Target, chloroplastic polyphenol oxidase I from Sesamum (possibly a single domain of it): MGRVPPKSPCDGDKSGRTVEAPKLEAVEFPLKLDKVVKVLVPRPKKSRSKEEKDKEEEVLLISDIEVDTEKFVKFDVFVDEEENDYAKLAKAEYTGTFAQVPHKHETPLQIKTSRYLELTQQLEDLGVEDDDEILVTLVPRAGDITIGGIKIVYSPSNQ

Starting nanobody (VHH): EVQLVESGGGLVQPGGSLTLSCAASGFISDFDAFAWYRQAPGKKRELVAAIFPGSTPSYMDSVKGRFTISRDNAKNSVYLQMNSLRAEDTAVYYCARLGPYNNDPDSWGQGTLVTVSS

Folding the sequences together gives this model.
């Protein structure tokens, strides 16, 4: 008989993660990202049907990212990262990167930008598509970074 | 590829108001970012306002408090409400989609002329 290698089903819910992190509502924004930050981000629609997943993409939206258009900034994003190995990007938990390349000769505007990252396939691959919250890890790499918001949203999948 | 079509330009007196519209079509996502630029005669094209998904709009200093950028995702349209217009606001206004990695425009509309004159 083969063993079913599931997530630990004896808990009955998804509170068995080994990494502790504050819930999103306990995080103060604007958030200065001067060290690794972990946060539990709620999912408005958990356990979506195949039809819902076919029609909508689940997206992590990082918003009000405050940048000076003359400076380079960079941070990486991981989801469900319990091993705390942020150097390896060829892994299932790596979600994506925000990078701002300096403008050389345009308007010197302080801007508030956004980064969005598609999650639908990744959450299935990680086996956490039934979780009420997703552990999100933000890893600063370069520059002065301030983030005004983090949330999960849904967008039509007609791309 | 994206097509951007501006409208709403015209002649207006100082202190007046005007609403510019930008209809976007083609390969558009709710997560695309947009901006209004303007170019006065003899000047370089300059960023006026930018709107990124989920973020507070950004404005050049000279228009803060007078101009408001907004987006209607259902209509795939971007707007620039211009109040308290001044002669210095006279320019051709362009709608642009901003690229995802460096926030430089990767698509432009044809422009709409705004003239602020007595």
């Amino acid at each position: 008989m083969g063993r079913v290698p599931p997530k630990s089903p004896c808990d009955g819910d998804k509170s068995g993660r080994t990494v502790e992190a504050p819930k999103l509502e306990a995080v103060e924004f604007p958030l200065k990202l001067d060290k690794v930050v972990k946060v539990l981000v709620p999912r408005p629609k958990k356990s979506r049907s195949k039809e819902e997943k076919d029609k909508e993409e689940e997206v992590l939206l990082i918003s009000d990212i405050e940048v000076d258009t003359e400076k380079f900034v960079k941070f990486d994003v991981f989801v469900d990262e319990e091993e705390n190995d942020y150097a390896k990007l060829a892994k299932a938990e790596y979600t994506g990167t925000f990078a701002q390349v300096p403008h050389k000769h345009e308007t010197p505007l302080q801007i508030k930008t956004s980064r969005y990252l598609e999650l639908t396939q990744q959450l299935e691959d990680l086996g956490v598509e039934d979780d009420d919250e997703i552990l999100v890890t933000l890893v600063p790499r370069a520059g002065d970074i301030t983030i005004g918001g983090i949330k999960i949203v849904y967008s039509p999948s007609n791309q | 590829e994206v097509q951007l079509v501006e409208s709403g330009g015209g002649l207006v007196q100082p202190g007046g108001s005007l609403t510019l519209s930008c209809a976007a079509s083609g390969f558009i996502s709710d997560f695309d970012a947009f901006a209004w630029y303007r170019q006065a005669p003899g000047k370089k094209r300059e960023l006026v306002a930018a709107i990124f998904p989920g973020s507070t709009p950004s404005y050049m200093d000279s228009v803060k408090g007078r101009f408001t950028i907004s987006r209607d995702n259902a209509k795939n349209s971007v707007y620039l409400q211009m109040n308290s217009l001044r002669a210095e606001d006279t320019a051709v206004y362009y709608c642009a989609r901003l690229g995802p990695y460096n926030n430089d425009p990767d698509s432009w509309g044809q422009g709409t002329l705004v003239t602020v004159s007595s």

The site is a group of target strands and their adjoining loops. The nanobody's CDR2 lies along target residues I111 to S114 and hydrogen bonds to target D64. In CDR1, F31 rests against target V59, Y116, V153 and S155, while CDR3 reaches target Q100 and H103 and framework L47 meets target L109. Residues are numbered sequentially along each chain, not by an antibody scheme.

All structures and binding effects here are computed rather than measured, and may be mistaken. Each design is compared with the template, the best design up to that point, beginning with the starting nanobody.

## Design 1: S29N and F52L

Combining S29N in CDR1 with F52L in CDR2 greatly reduces predicted binding. S29 has no consistent partner, whereas F52 lies against target I111 and T113. Leucine may cover this strand less well than a flat ring does, but the variant cannot be placed reliably and neither mutation is tested alone.

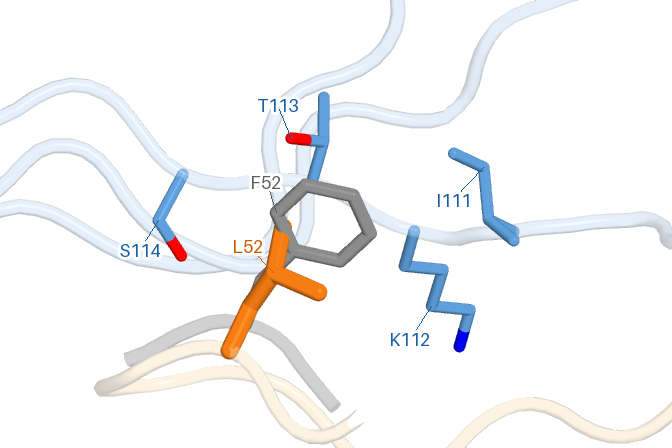
F52L beside target I111 to S114, with the old side chain in gray, the new one in orange and target residues in blue. Here and below, any dashes link polar atoms that lie close in one sampled model; a bond that most other predictions lack is treated as absent in the text.

## Design 2: F31R and P53A

With F31R in CDR1 and P53A in CDR2, the design ranks far worse. No dependable binding mode emerges. In the template, P53 bonds to target S114 through its backbone, which alanine could also do. F31R seems the likelier cause, since it puts a charge against the largely nonpolar patch of target V59, Y116 and V153.

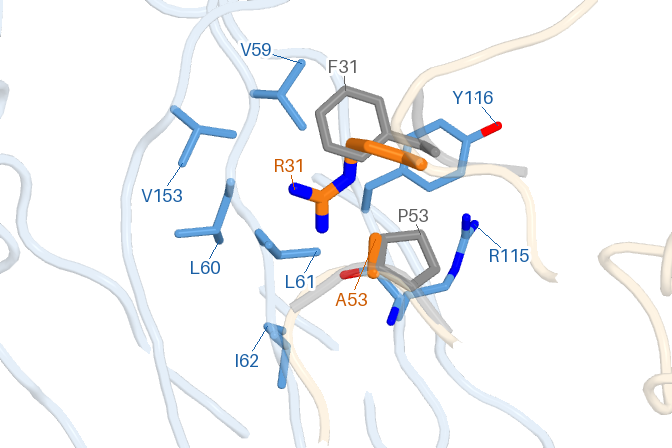
F31R and P53A overlaid on the template's pose, near target V59, L61, Y116 and V153.

## Design 3: D30R and G99S

Predicted binding is improved by D30R in CDR1 together with G99S in CDR3. D30 only grazes target S155 and P156, while the longer arginine reaches the backbone of target Y154 and hydrogen bonds to it. Residue 99 has no lasting contact as either glycine or serine, but its neighbour P100 now rests on target Y116, perhaps because serine restricts the loop. Either mutation could be responsible, and both enter the template.

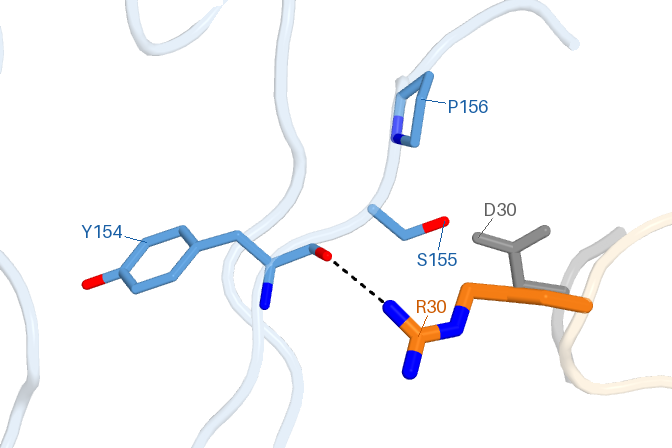
D30R beside target Y154, S155 and P156.

## Design 4: Y59F and D104G

Y59F in CDR2 is paired with D104G in CDR3, and predicted affinity increases. Either ring at position 59 just brushes target L109. Glycine gives up the hydrogen bond from D104 to target H103, but binder N102 gains a backbone-to-backbone bond with target V101. Glycine's flexibility may let the two main chains meet, although a contribution from Y59F cannot be excluded.

Some contacts disappear: binder P100 leaves target Y116, and target S114 loses its packing with binder P53 and its bond to binder S55. Both mutations are carried forward.

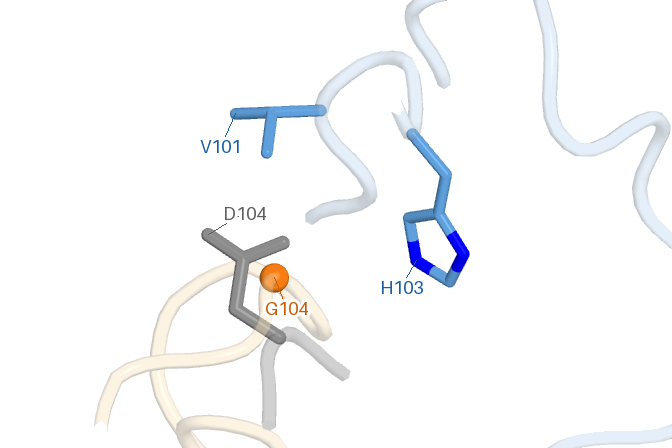
D104G beside target V101 and H103.

## Design 5: F52Y and S55A

Two CDR2 mutations, F52Y and S55A, are predicted to impair binding severely. Tyrosine keeps the ring's contacts with target T113 and S114. Alanine touches target D64 and K112, but lacks the hydroxyl through which S55 bonds to the backbone of target D64 and T113. Binder T56 also loses a bond to target D64. The loss of this polar network is a plausible cause, though the added hydroxyl at position 52 may have its own cost.

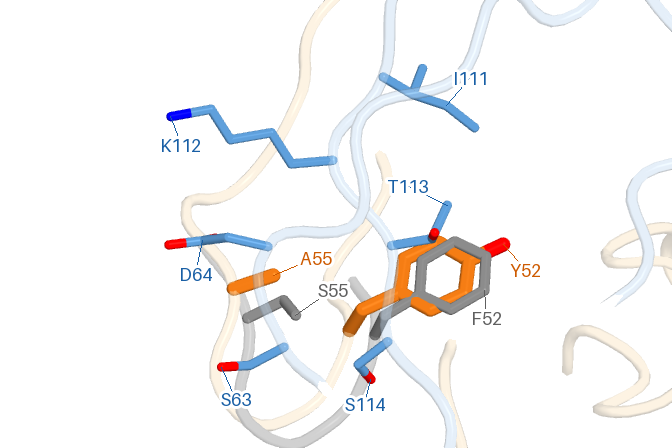
S55A and F52Y with target S63, D64 and I111 to S114.

## Design 6: F31R and S58D

Predicted affinity drops sharply with F31R in CDR1 and S58D in CDR2. The variant's placement is uncertain, so only the template's contacts offer clues. Arginine again replaces the ring lying against target V59 and Y116. S58 touches target I111 and bonds to the backbone of target K112, and aspartate could not replace it as a hydrogen bond donor. Both mutations may do harm.

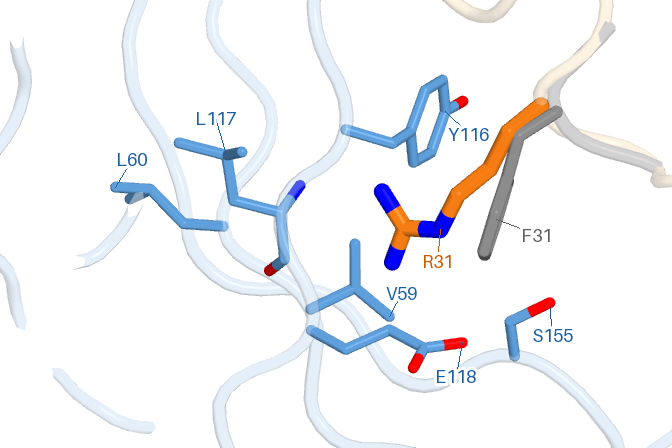
F31R superimposed on the template's pose, with target V59, Y116, E118 and S155.

## Design 7: R30L and S55N

The design carrying R30L in CDR1 and S55N in CDR2 ranks far below the template. It yields no trustworthy complex. In the current template, R30 bonds to target S155 and the backbone of target P156, which a leucine side chain cannot do. Asparagine remains polar, but may be too large for serine's place between target D64 and T113.

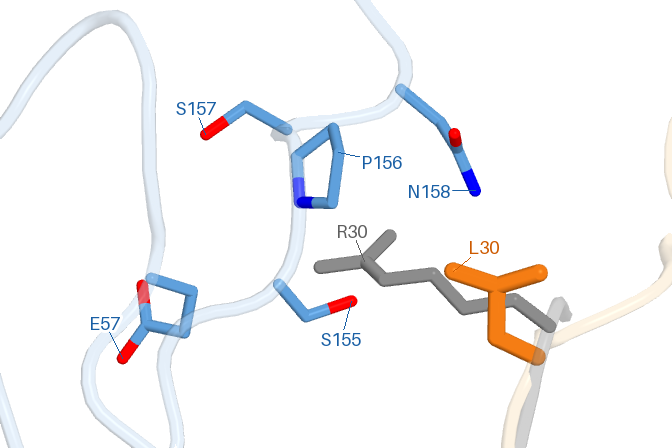
R30L overlaid on the template's pose, near target E57 and S155 to N158.

## Design 8: Y101G and G104D

In CDR3, Y101G and the reversion G104D strongly reduce predicted binding. Aspartate recovers its bond to target H103 and binder P100 returns to target Y116, but binder N102 loses both its backbone bond and its packing with target V101. This mirrors design 4 and suggests that the backbone pairing is worth more than the restored contacts. Residue 101 only skims target A99 before and after, though a glycine there could also loosen the loop.

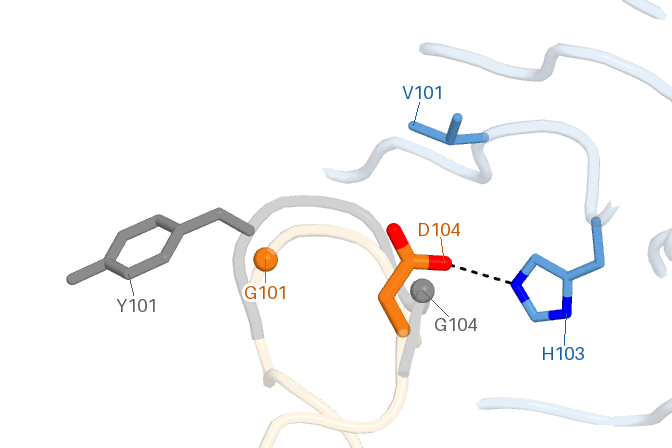
G104D and Y101G with target V101 and H103.

## Design 9: G54F and N102P

G54F in CDR2 and N102P in CDR3 produce a large decrease in predicted affinity. The bound arrangement is unresolved, but there is reason to suspect both. G54 sits just within reach of target L61, S63 and Y116, where a phenyl ring may not fit. Proline at 102 removes the amide hydrogen and constrains the main chain where it pairs with target V101.

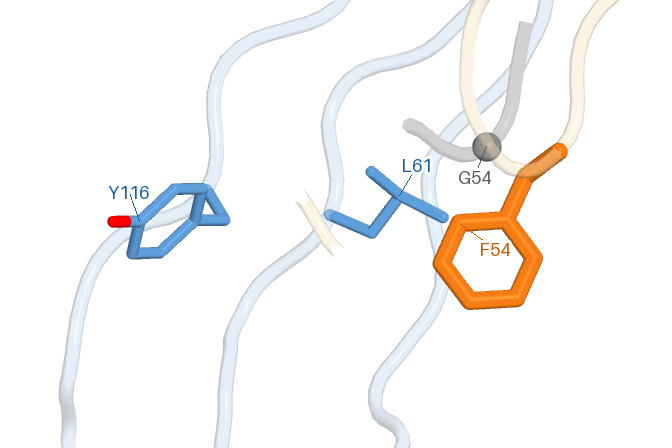
G54F beside target L61 and Y116.

## Design 10: R30K and S55Y

Introducing R30K in CDR1 and S55Y in CDR2 makes the design rank much worse. No convincing placement is found. Lysine preserves the charge and some of the bonding ability of R30 near target S155 and P156. Tyrosine is the more drastic change, as its hydroxyl probably lies too far out to reproduce serine's bonds to target D64 and T113.

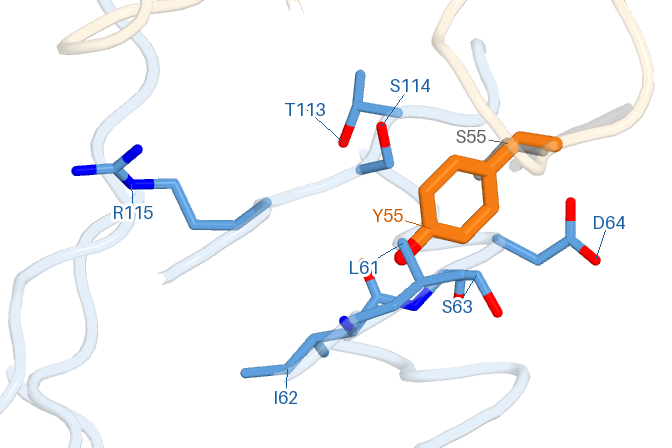
S55Y set onto the template's pose, among target L61 to D64 and T113 to R115.

## Design 11: R30P and P53R

Predicted binding is greatly reduced when R30P in CDR1 accompanies P53R in CDR2. The new contacts cannot be read with confidence. Proline cannot supply the side-chain bonds from R30 to target S155 and P156, and may bend CDR1. At position 53, a long, charged side chain may crowd the spot where compact proline rests on target Y116 and bonds through its backbone to target S114.

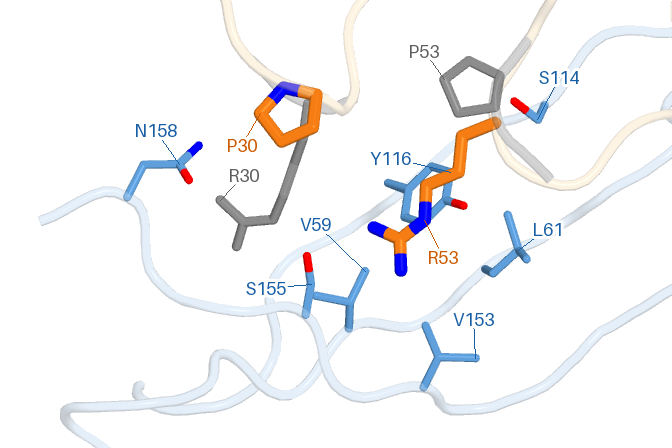
P53R and R30P overlaid on the template's pose, with target L61, S114, Y116 and S155.

## Design 12: F31M and S58N

F31M in CDR1 with S58N in CDR2 ranks worse than the template. Methionine retains the contact with target Y116 but loses target V59 and S155, suggesting that it covers the patch less fully than a ring. Asparagine keeps the contact with target I111 and the backbone bond to target K112, and also leans against that lysine.

Elsewhere, binder P53 and S55 gain contacts with target S114 and binder Y101 meets target R115, while binder N102 separates from target V101. The cost may therefore arise in CDR3 as well as at the mutated positions.

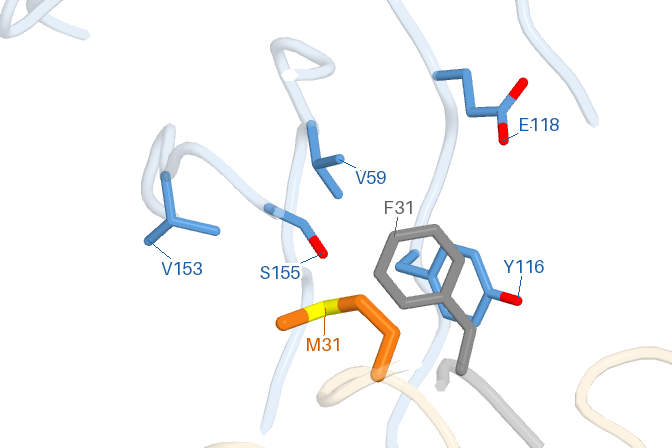
F31M among target V59, Y116, E118, V153 and S155.

## Design 13: F52W and S55R

Enlarging two CDR2 residues through F52W and S55R is predicted to weaken binding greatly. The nanobody has no well-defined position on the target. F52 and S55 both meet target T113 in the template, so the added bulk may push CDR2 off that strand and disrupt its bonds to target D64.

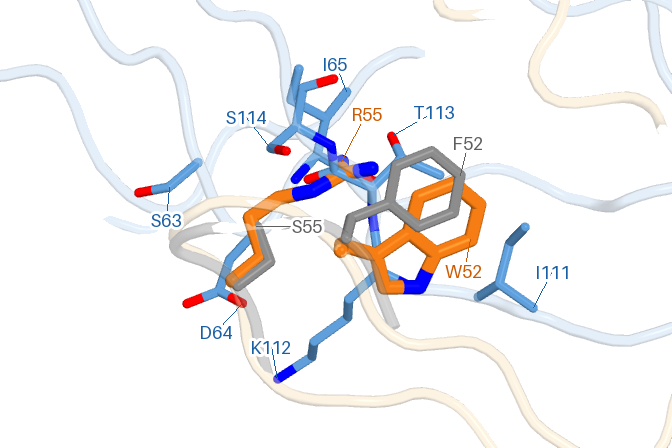
S55R and F52W superimposed on the template's pose, beside target S63 to I65 and I111 to S114.

## Design 14: R30S and S55I

Predicted affinity falls steeply for R30S in CDR1 plus S55I in CDR2. The modelled complex is too uncertain to interpret. Serine is probably too short to reach target S155 and P156 as R30 does, while isoleucine puts a branched, nonpolar group where S55 offers a hydroxyl to the backbone of target D64 and T113.

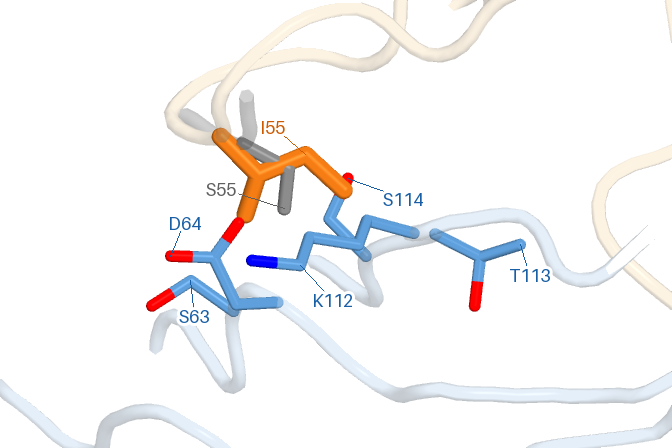
S55I set onto the template's pose, near target S63, D64 and K112 to S114.

## Design 15: R30D and P53A

The reversion R30D in CDR1 and P53A in CDR2 leave predicted binding essentially unchanged. Aspartate loses the hydrogen bonds to target S155 and P156. Alanine loses the contact with target Y116 but keeps the backbone bond to target S114. The template is retained.

Unless the two effects cancel, the lost contacts appear to matter little. That strengthens the case against F31R in design 2, and raises the possibility that G99S contributes to the gain in design 3.

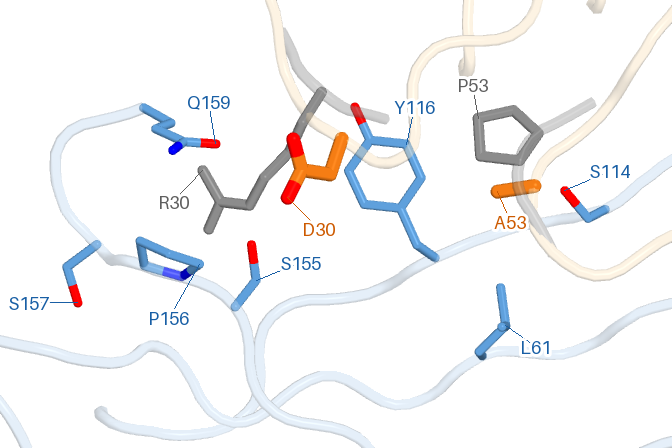
R30D and P53A with target S114, Y116, S155 and P156.

## Design 16: S55D and S58G

Replacing two CDR2 serines by S55D and S58G gives a design that ranks far worse. It cannot be positioned with any certainty. Aspartate at 55 removes a hydrogen bond donor and brings a negative charge close to target D64. Glycine at 58 removes the side chain that touches target I111 and bonds to target K112, so both changes could loosen CDR2.

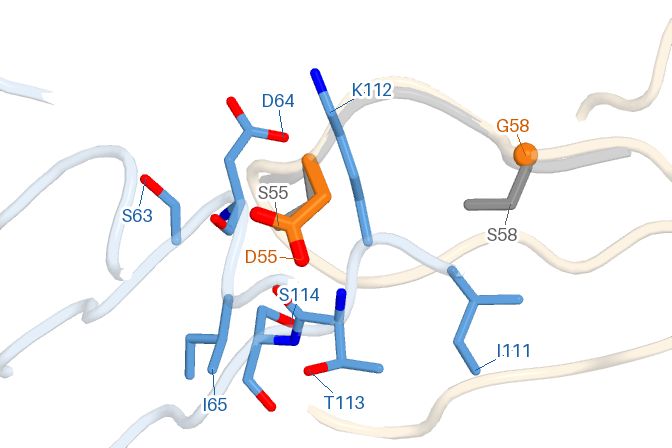
S55D and S58G overlaid on the template's pose, beside target S63 to I65 and I111 to S114.

## The resulting nanobody

Design 4 is the best overall. It carries D30R, Y59F, G99S and D104G, ranks far better than the starting nanobody, and has a confidently predicted interface.

Its sequence: EVQLVESGGGLVQPGGSLTLSCAASGFISRFDAFAWYRQAPGKKRELVAAIFPGSTPSFMDSVKGRFTISRDNAKNSVYLQMNSLRAEDTAVYYCARLSPYNNGPDSWGQGTLVTVSS

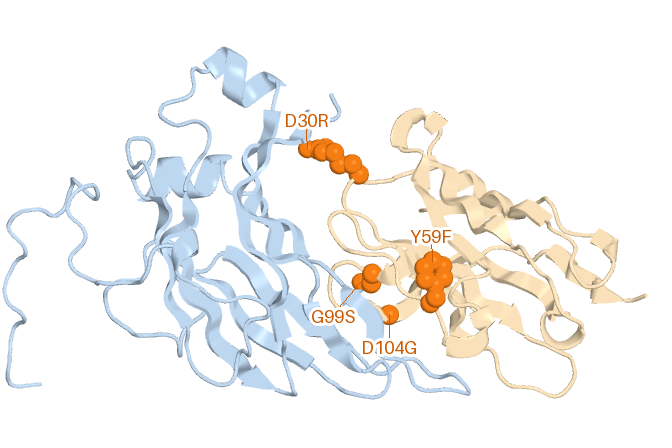
The whole final complex, with the target in pale blue, the nanobody in pale orange and side chains that differ from the start as orange spheres.

## What the predictions favor

The predictions favor a closely fitting CDR2, with a small hydrogen bond donor at binder position 55. Serine there bridges the backbone of target D64 and T113, supported by binder T56. Every design that replaces it ranks far worse, whether the substitute is smaller, larger or charged, although each carries a second mutation. Nearby, the best designs keep binder F52 against the target strand, a compact residue at 53, glycine at 54 and serine at 58 to bond with the backbone of target K112.

In CDR1, phenylalanine is preferred at position 31, against target V59 and Y116, while position 30 appears to accept either charge. In CDR3, the favored arrangement pairs the backbone of N102 with target V101, with glycine at binder position 104 and tyrosine retained at 101. Framework L47 and M60 add nonpolar contact with target L109, though neither is varied.

On the evidence of these paired mutations, the binder changes to avoid are arginine at 31, extra bulk at 52 to 55, loss of the serine at 55, aspartate or glycine at 58, and anything that draws CDR3 away from target V101.